A lone tryptophan, set on a strand near an aspartate, marks the binding site on this methylated-DNA--[protein]-cysteine S-methyltransferase from Actinomycetota. All structures and binding effects described here were computed, and would need confirming by experiment.

Target sequence: MIEVAAVDSPVSLLWVAHDEGTIVASTLAGSTHSPTFTPYLDLPLAEKPPTGLVKAIAQAFTHKGTSGLPFDHRIGTDFQRLVWKNCALIPFGETRTYQELAHAIGRPKATRAVGTALGANPFLVLIPCHRVLRADGSLGGFAAGLEAKARLLACEKASTS

Starting binder: MSELERAKKMLMILEALDEMAKIKGKEQKFWVYVDGEYLHFTQEEVKRLIKEVKKLVKKEEKR

Computed backbone of the complex, before any changes:
């Protein structure tokens, strides 16, 4: 059964959809959310989430990062999953360009396709696509809007003194 | 974390829950994991606490 957990983070409250602790989607809490989270918005927040899940998510906002979180690995195409897996390796407080990520996955000429795959990221914030920027330092895109992307980056920068 | 910063964080959390309740249009109850603890709120409690925490924020800003 899929349930939604409300888990605080340094930048805002997160909605996390999970199936008995396996993460199937996540987004920033509020009126604007990732389109991939829309199917879960009607689910109640009445159930206490598993302690292991909420502790693991809380640790994702430290230097340990998000690559060990229990994501549902059946979601996405093979290419999308490759992009998301490598995006999850970007450390808290760091950024990469879309081209650098394309190189990291062995597809250096696939920069636009990488951007498209990041835009389809169903695990917003937890797979940290907000850490991927254009080469000129501009924000590019973000499913919850560029204001939210800028806030996440600013908060992570302040936290890495 | 200062008392003011803690109050502002709680206000942000409560306002996000209130916004979700408005979207759903039904009476809601919320479990939230914050600072290593589980908190539980009814929708009525969220609305009341927003008012109380706003007063605390204003008081702490005068110090």
């Amino acid at each position: 059964m899929i349930e939604v957990a409300a888990v605080d983070s340094p930048v805002s409250l997160l909605w996390v959809a999970h199936d008995e602790g396996t993460i199937v989607a996540s987004t920033l809490a509020g009126s604007t959310h990732s389109p991939t989270f829309t199917p879960y918005l009607d689910l109640p927040l009445a159930e206490k989430p598993p302690t292991g899940l909420v502790k693991a998510i809380a640790q994702a906002f430290t230097h340990k990062g998000t690559s060990g979180l229990p994501f549902d690995h059946r979601i996405g195409t093979d290419f999308q999953r490759l992009v998301w897996k490598n995006c999850a390796l970007i450390p808290f407080g760091e950024t990469r360009t879309y081209q650098e990520l394309a190189h990291a996955i062995g597809r250096p000429k696939a920069t636009r396709a990488v951007g498209t795959a990041l835009g389809a990221n169903p695990f917003l914030v937890l797979i940290p696509c907000h850490r991927v920027l254009r080469a000129d330092g501009s924000l590019g895109g973000f499913a919850a809007g560029l204001e939210a992307k800028a806030r996440l980056l600013a908060c992570e920068k302040a936290s890495t003194s | 974390m200062s008392e003011l910063e803690r109050a502002k964080k709680m206000l942000m959390i409560l306002e996000a829950l209130d916004e979700m309740a408005k979207i759903k249009g039904k009476e809601q109850k919320f479990w939230v994991y914050v600072d290593g603890e589980y908190l539980h709120f009814t929708q009525e409690e969220v609305k009341r606490l927003i008012k109380e925490v706003k007063k605390l924020v204003k008081k702490e800003e005068k110090r």

The 63-residue binder laid its first helix across the target's Trp15 and paired its first strand with the target's backbone at Ala6, Asp8 and Leu45. All changes below were made in the binder.

## Round 1

In p.Met12Ile/p.Val32Leu, helical Met12 had no steady contact, while Val32 on the first strand rested against target Ala6. The variant ranked far worse. It had no reliable pose, perhaps because leucine crowded the paired strands.

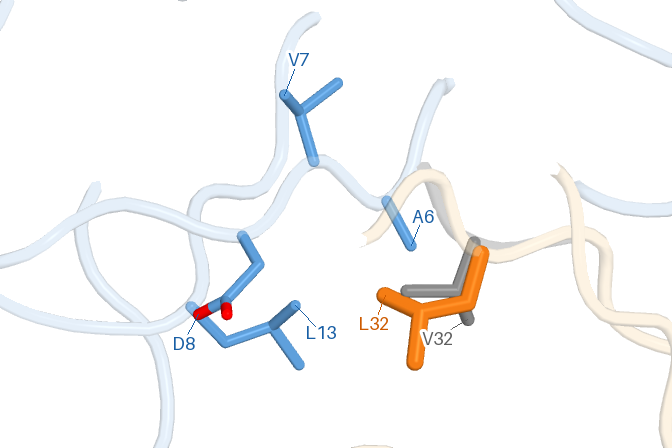
The p.Val32Leu change near target Ala6, Val7, Asp8 and Leu13, with the old side chain gray, the new one orange and the target's residues blue. Dashes in these pictures mark polar contacts in a single prediction; the description keeps to bonds found in a majority of the models.

## Round 2

The pair p.Lys9Glu/p.Ile23Tyr replaced a salt bridge partner of target Asp8 and a helix residue without steady contacts. Predicted binding was greatly reduced. The model could not place the binder confidently, and glutamate facing aspartate would plausibly repel.

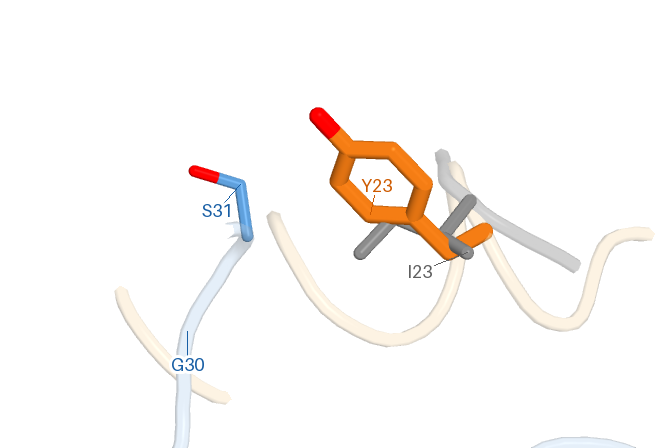
The p.Ile23Tyr change near target Gly30 and Ser31, overlaid on the earlier design's pose.

## Round 3

Before p.Val34Ser/p.Leu39Lys, Val34 leaned on target Asp8, and Leu39 on the second strand had no lasting contact. This variant ranked better and became the best design so far. Ser34 kept the contact and added a hydrogen bond to Asp8, although binder Trp31 lost one to the target's Ala46 backbone. A hydroxyl probably suits a carboxylate better than a methyl does, but Lys39, still out of contact, may have contributed.

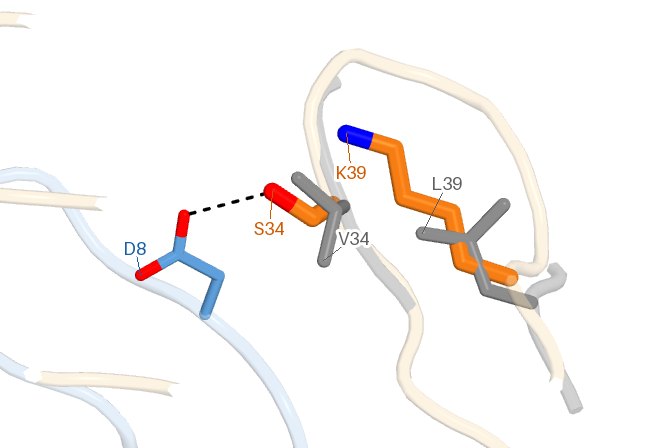
The p.Val34Ser/p.Leu39Lys changes, with target Asp8.

## Round 4

With p.Val32Gly/p.Tyr38Val, the valine beside target Ala6 went, as did a tyrosine that touched target Lys48, Pro49 and Val54 and hydrogen-bonded to Pro49 and Thr51. The predicted loss was large. No dependable pose remained, possibly because both strands gave up contact surface.

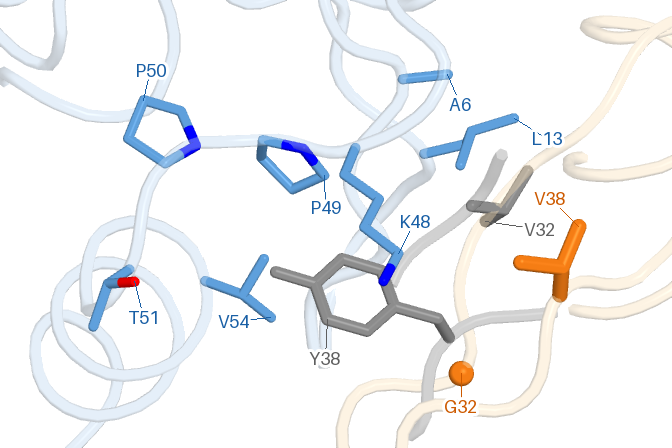
The p.Val32Gly/p.Tyr38Val changes, with target Ala6, Leu13, Lys48 to Thr51 and Val54.

## Round 5

Next, p.Ala16Met/p.Gln28Glu altered a helix alanine lying against target Ala29 and a loop glutamine that grazed target Leu45. By the model, the variant was much less likely to bind. Its placement was uncertain; methionine may have been too long for the space under the helix.

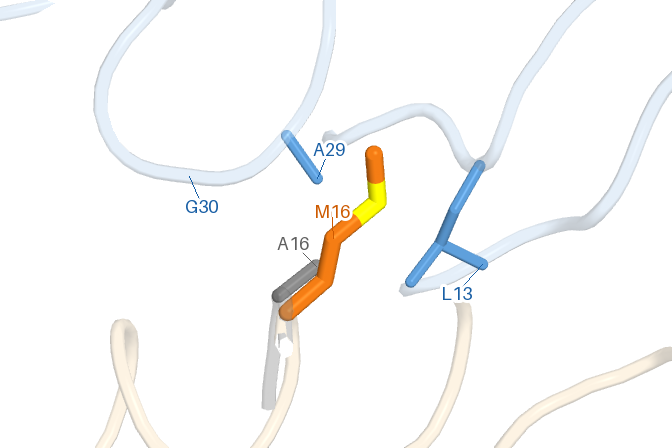
The p.Ala16Met change, with target Leu13, Ala29 and Gly30.

## Round 6

The changes p.Lys9Asn/p.Tyr33Ala took away the lysine bridging to target Asp8 and a ring touching target Val54, on the residue whose backbone paired with Ala6 and Asp8. Together they were predicted to be very harmful. The pose became unreliable. Alanine can still pair through its backbone, so the missing charge or ring seemed a likelier cause.

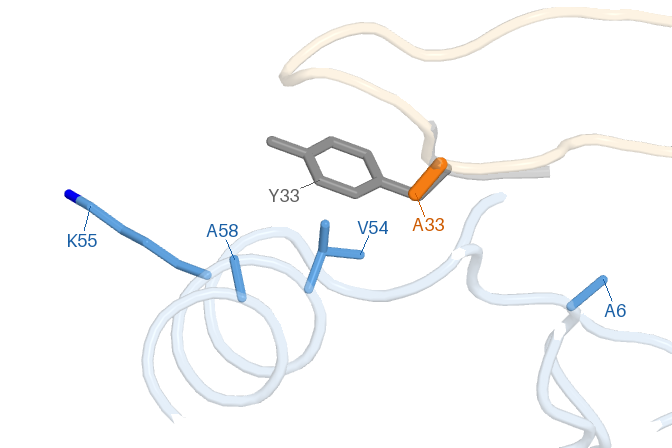
The p.Tyr33Ala change, with target Ala6, Val54, Lys55 and Ala58.

## Round 7

In p.Ser34Leu/p.Tyr38Leu, leucines replaced the hydroxyl-bearing residues bonded to target Asp8 and to target Pro49 and Thr51. The design ranked worse. Leu34 still touched Asp8, and Leu38 reached only Lys48. The lost hydrogen bonds probably outweighed new contacts from binder Met12 to target Arg151 and binder Tyr33 to target Pro49.

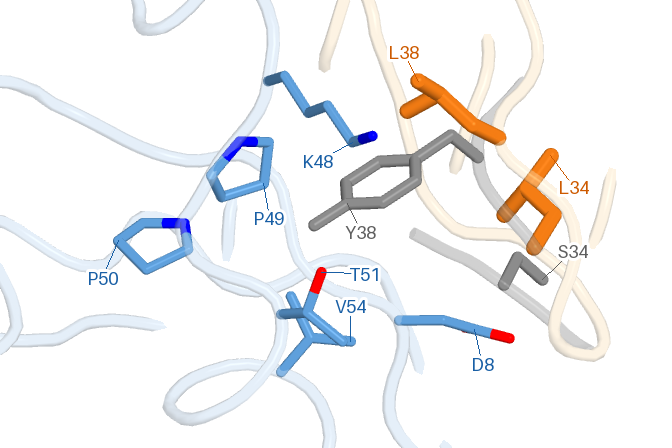
The p.Ser34Leu/p.Tyr38Leu changes, with target Asp8, Lys48 to Thr51 and Val54.

## Round 8

Ile23 now met target Leu41, and Val32 still met target Ala6, when p.Ile23Leu/p.Val32Ala was tried. Predicted binding fell sharply. With no trustworthy pose, a poorer hydrophobic fit at either position was only a guess.

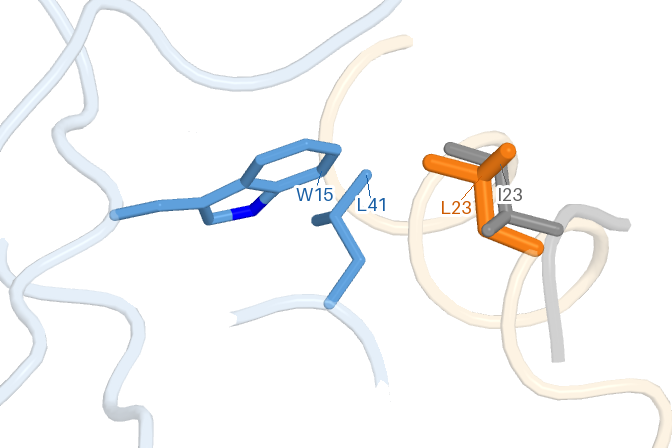
The p.Ile23Leu change, with target Trp15 and Leu41.

## Round 9

The pair p.Lys9Leu/p.Tyr33Gln returned to the salt bridge with target Asp8 and the ring against target Val54. A large predicted loss followed. The binder found no settled position, perhaps because leucine offered no charge and glutamine no broad hydrophobic face.

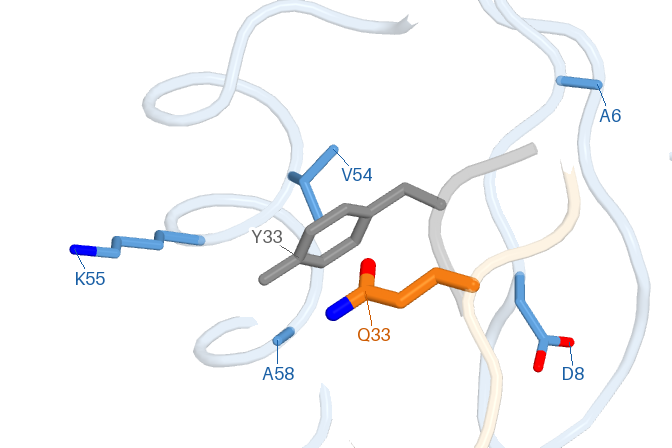
The p.Tyr33Gln change, with target Ala6, Asp8, Val54, Lys55 and Ala58.

## Round 10

For p.Ile13Lys/p.Tyr38Gly, binder Ile13 had rested on target Leu13, and Tyr38 on the target's Lys48 to Thr51 stretch and Val54. The result ranked far worse. No clear pose emerged; a charge beside leucine and the missing ring were both plausible causes.

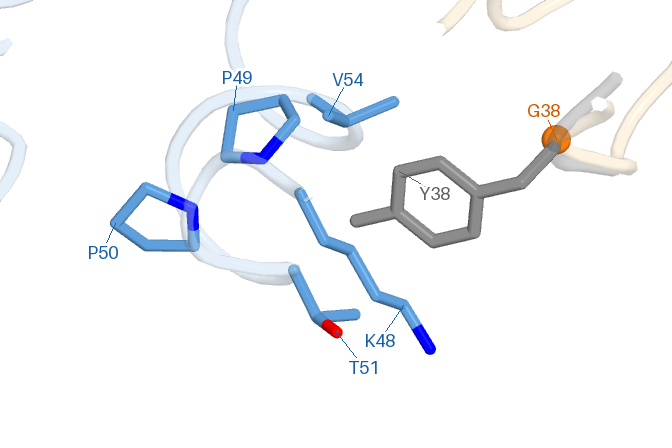
The p.Tyr38Gly change, with target Lys48 to Thr51 and Val54.

## Round 11

Methionines came in with p.Leu17Met/p.Val32Met, where Leu17 had contacted target Trp15 and Val32 target Ala6. The model judged binding far less likely. It gave no firm pose. Position 32 had now disappointed with both larger and smaller residues, suggesting a need for valine's shape, though it never changed alone.

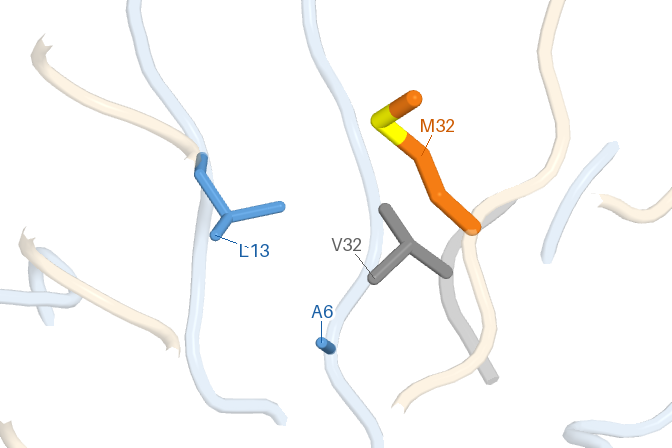
The p.Val32Met change, with target Ala6 and Leu13.

## Round 12

In p.Ile13Tyr/p.Lys24Phe, rings replaced the isoleucine on target Leu13 and a lysine that touched target Leu45 and hydrogen-bonded to the backbone of Leu41 and Leu43. This was predicted to be severely harmful. The pose was doubtful. Phenylalanine's side chain cannot donate those bonds, and tyrosine may have been too bulky.

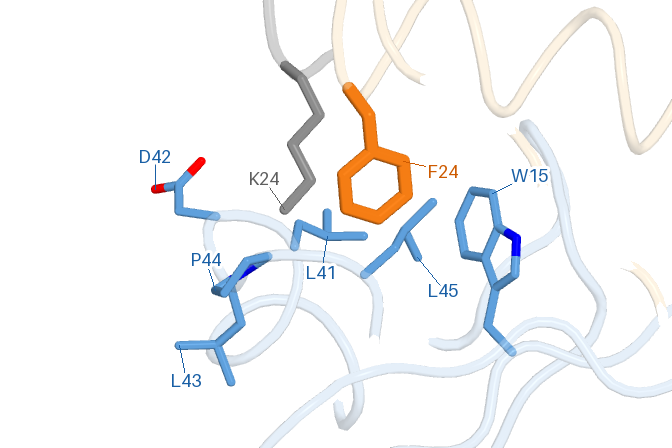
The p.Lys24Phe change, with target Trp15 and Leu41 to Leu45.

## Round 13

The pair p.Met12Arg/p.Lys24Arg changed a methionine that only brushed target Arg151 and the lysine bonded to the target's Leu41 and Leu43 backbone. The predicted gain was large, making this the best design so far.

Arg12 hydrogen-bonded to the backbone of target Ser9 and Pro10 and touched Val11 and Ser12, despite the like charge of Arg151 nearby. Arg24 kept the lysine's bonds and added contact with target Asp42. Binder Glu19 gained a bond to the target's Gly30 backbone, Ala16 switched from target Ala29 to Leu13, and Val32 lost contact with target Ala6. Arginine's several donors probably suited the loops' exposed carbonyls, but neither change was tested separately.

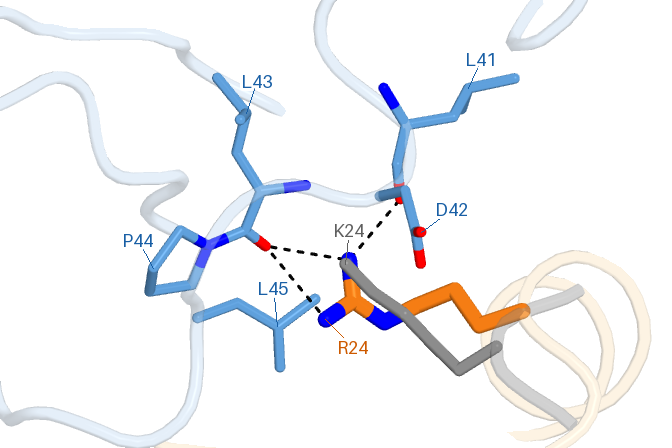
The p.Lys24Arg change, with target Leu41 to Leu45.

## Round 14

Neither residue altered by p.Ala7Leu/p.Lys26Arg, one in the helix and one in a loop, had a steady target contact. Predicted binding was reduced. The replacements made no lasting contact either, so any effect was presumably indirect. Binder Lys9 gained contacts with target Ser9 to Val11, while Arg12 lost target Val11 and Glu19 lost its bond to target Gly30.

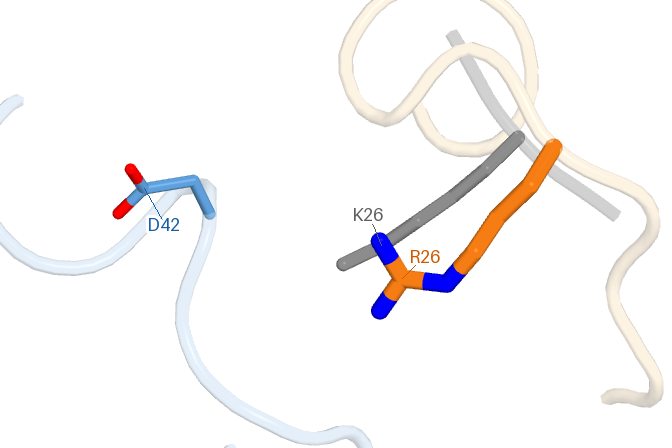
The p.Lys26Arg change, with target Asp42.

## Round 15

Before p.Lys29Ser/p.Lys59Glu, Lys29 skimmed target Leu45 and Ala46, and Lys59 on the second helix had no steady contact. Predicted binding was essentially unchanged, and the round 13 design stayed. Ser29 just reached Leu45 and Glu59 remained out of contact, consistent with both being peripheral.

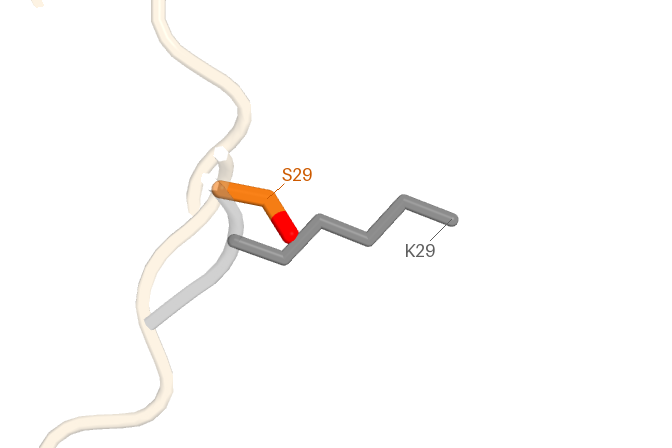
The p.Lys29Ser change, with no target residue close enough to draw.

## Round 16

The variant p.Ala16Val/p.Lys29Ser enlarged the alanine against target Leu13 and again shortened the lysine near target Leu45 and Ala46. It ranked far worse. Val16 touched target Leu13, Trp15 and Ala29, yet binder Leu17 lost Leu13 and Arg12 lost Val11. Since Ser29 had appeared harmless in round 15, valine was the likelier cause, perhaps by wedging the helix out of position.

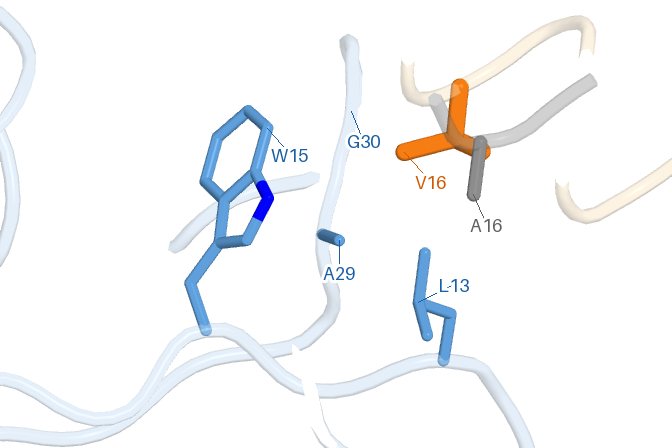
The p.Ala16Val change, with target Leu13, Trp15, Ala29 and Gly30.

## Round 17

In p.Ile23Leu/p.Glu27Lys, Ile23 had spanned target His33 and Leu41, while loop residue Glu27 had no steady partner. Binding became less likely, by the model. Leu23 kept only His33, and Lys27 found no partner. Isoleucine's branching may fit better here, although the charge reversal could also have mattered.

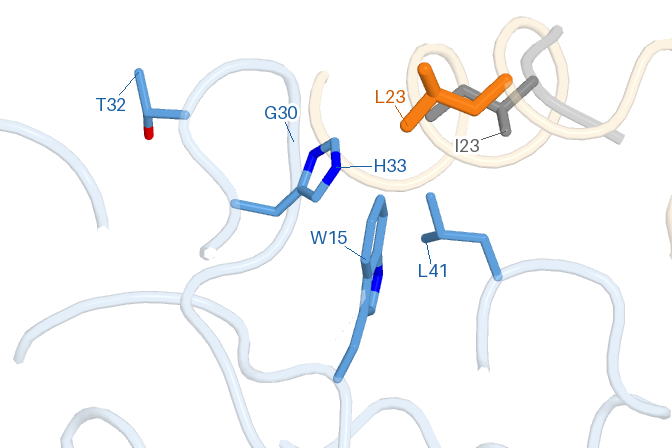
The p.Ile23Leu change, with target Trp15, Gly30, Thr32, His33 and Leu41.

## Round 18

The pair p.Lys9Glu/p.Leu17Gln reversed the charge facing target Asp8 and replaced the leucine on target Leu13 and Trp15. The model predicted a heavy loss. No convincing pose was found, as might follow from repulsion combined with a polar group on a hydrophobic patch.

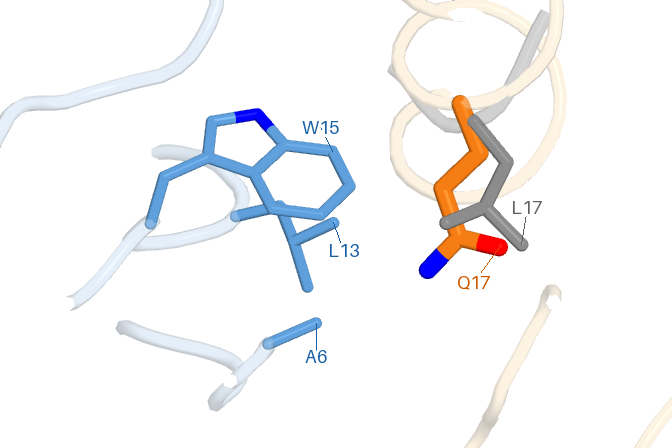
The p.Leu17Gln change near target Ala6, Leu13 and Trp15, overlaid on the earlier design's pose.

## Round 19

With p.Lys9Ala/p.Tyr33Asn, the lysine paired with target Asp8 went, along with a ring that now touched target Val7, Val54, Lys55 and Ala58. The variant ranked far worse. Its pose was unresolved, probably because the short side chains could replace neither interaction.

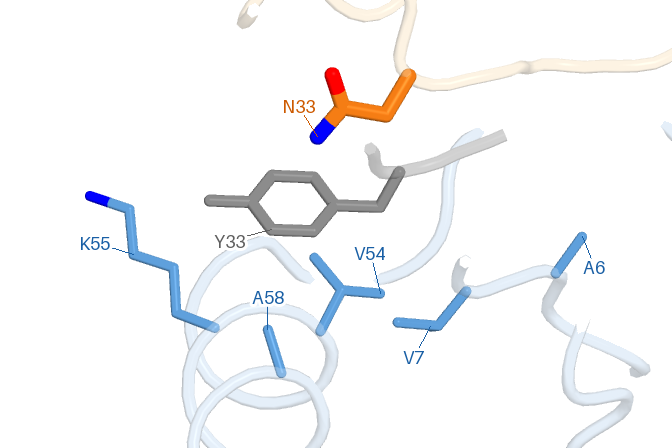
The p.Tyr33Asn change near target Ala6, Val7, Val54, Lys55 and Ala58, overlaid on the earlier design's pose.

## What the predictions favor

The best design overall came from round 13 and carried p.Met12Arg/p.Lys24Arg/p.Val34Ser/p.Leu39Lys. It ranked far better than the start, with a confidently predicted interface.

Final binder: MSELERAKKMLRILEALDEMAKIRGKEQKFWVYSDGEYKHFTQEEVKRLIKEVKKLVKKEEKR

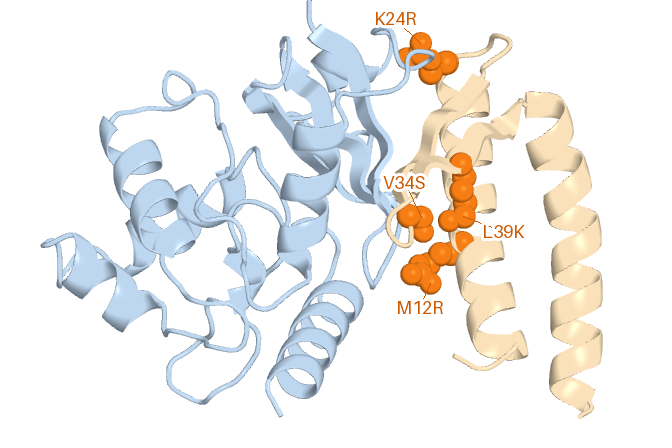
The final complex, with the target pale blue, the binder pale orange and side chains differing from the start as orange spheres.

Because changes came in pairs, preferences at single positions remain inferences. The predictions favor meeting target Asp8 with a positive charge at binder position 9 and a small hydrogen-bond donor at 34, and reaching the target's loop backbones with arginines at 12 and 24. They favor tyrosine at 33, on the paired strand, and at 38, against the target's Lys48 to Thr51 loop and Val54. Around target Leu13, Trp15 and Leu41, they favor the hydrophobic helix face of Ile13, Ala16, Leu17, Met20 and Ile23, with Val32 kept on the strand.

The modelled results argue against an acid facing Asp8, anything larger than alanine at 16, polar residues at 13 or 17, and shrinking either tyrosine. Positions 29 and 59 appeared the most tolerant.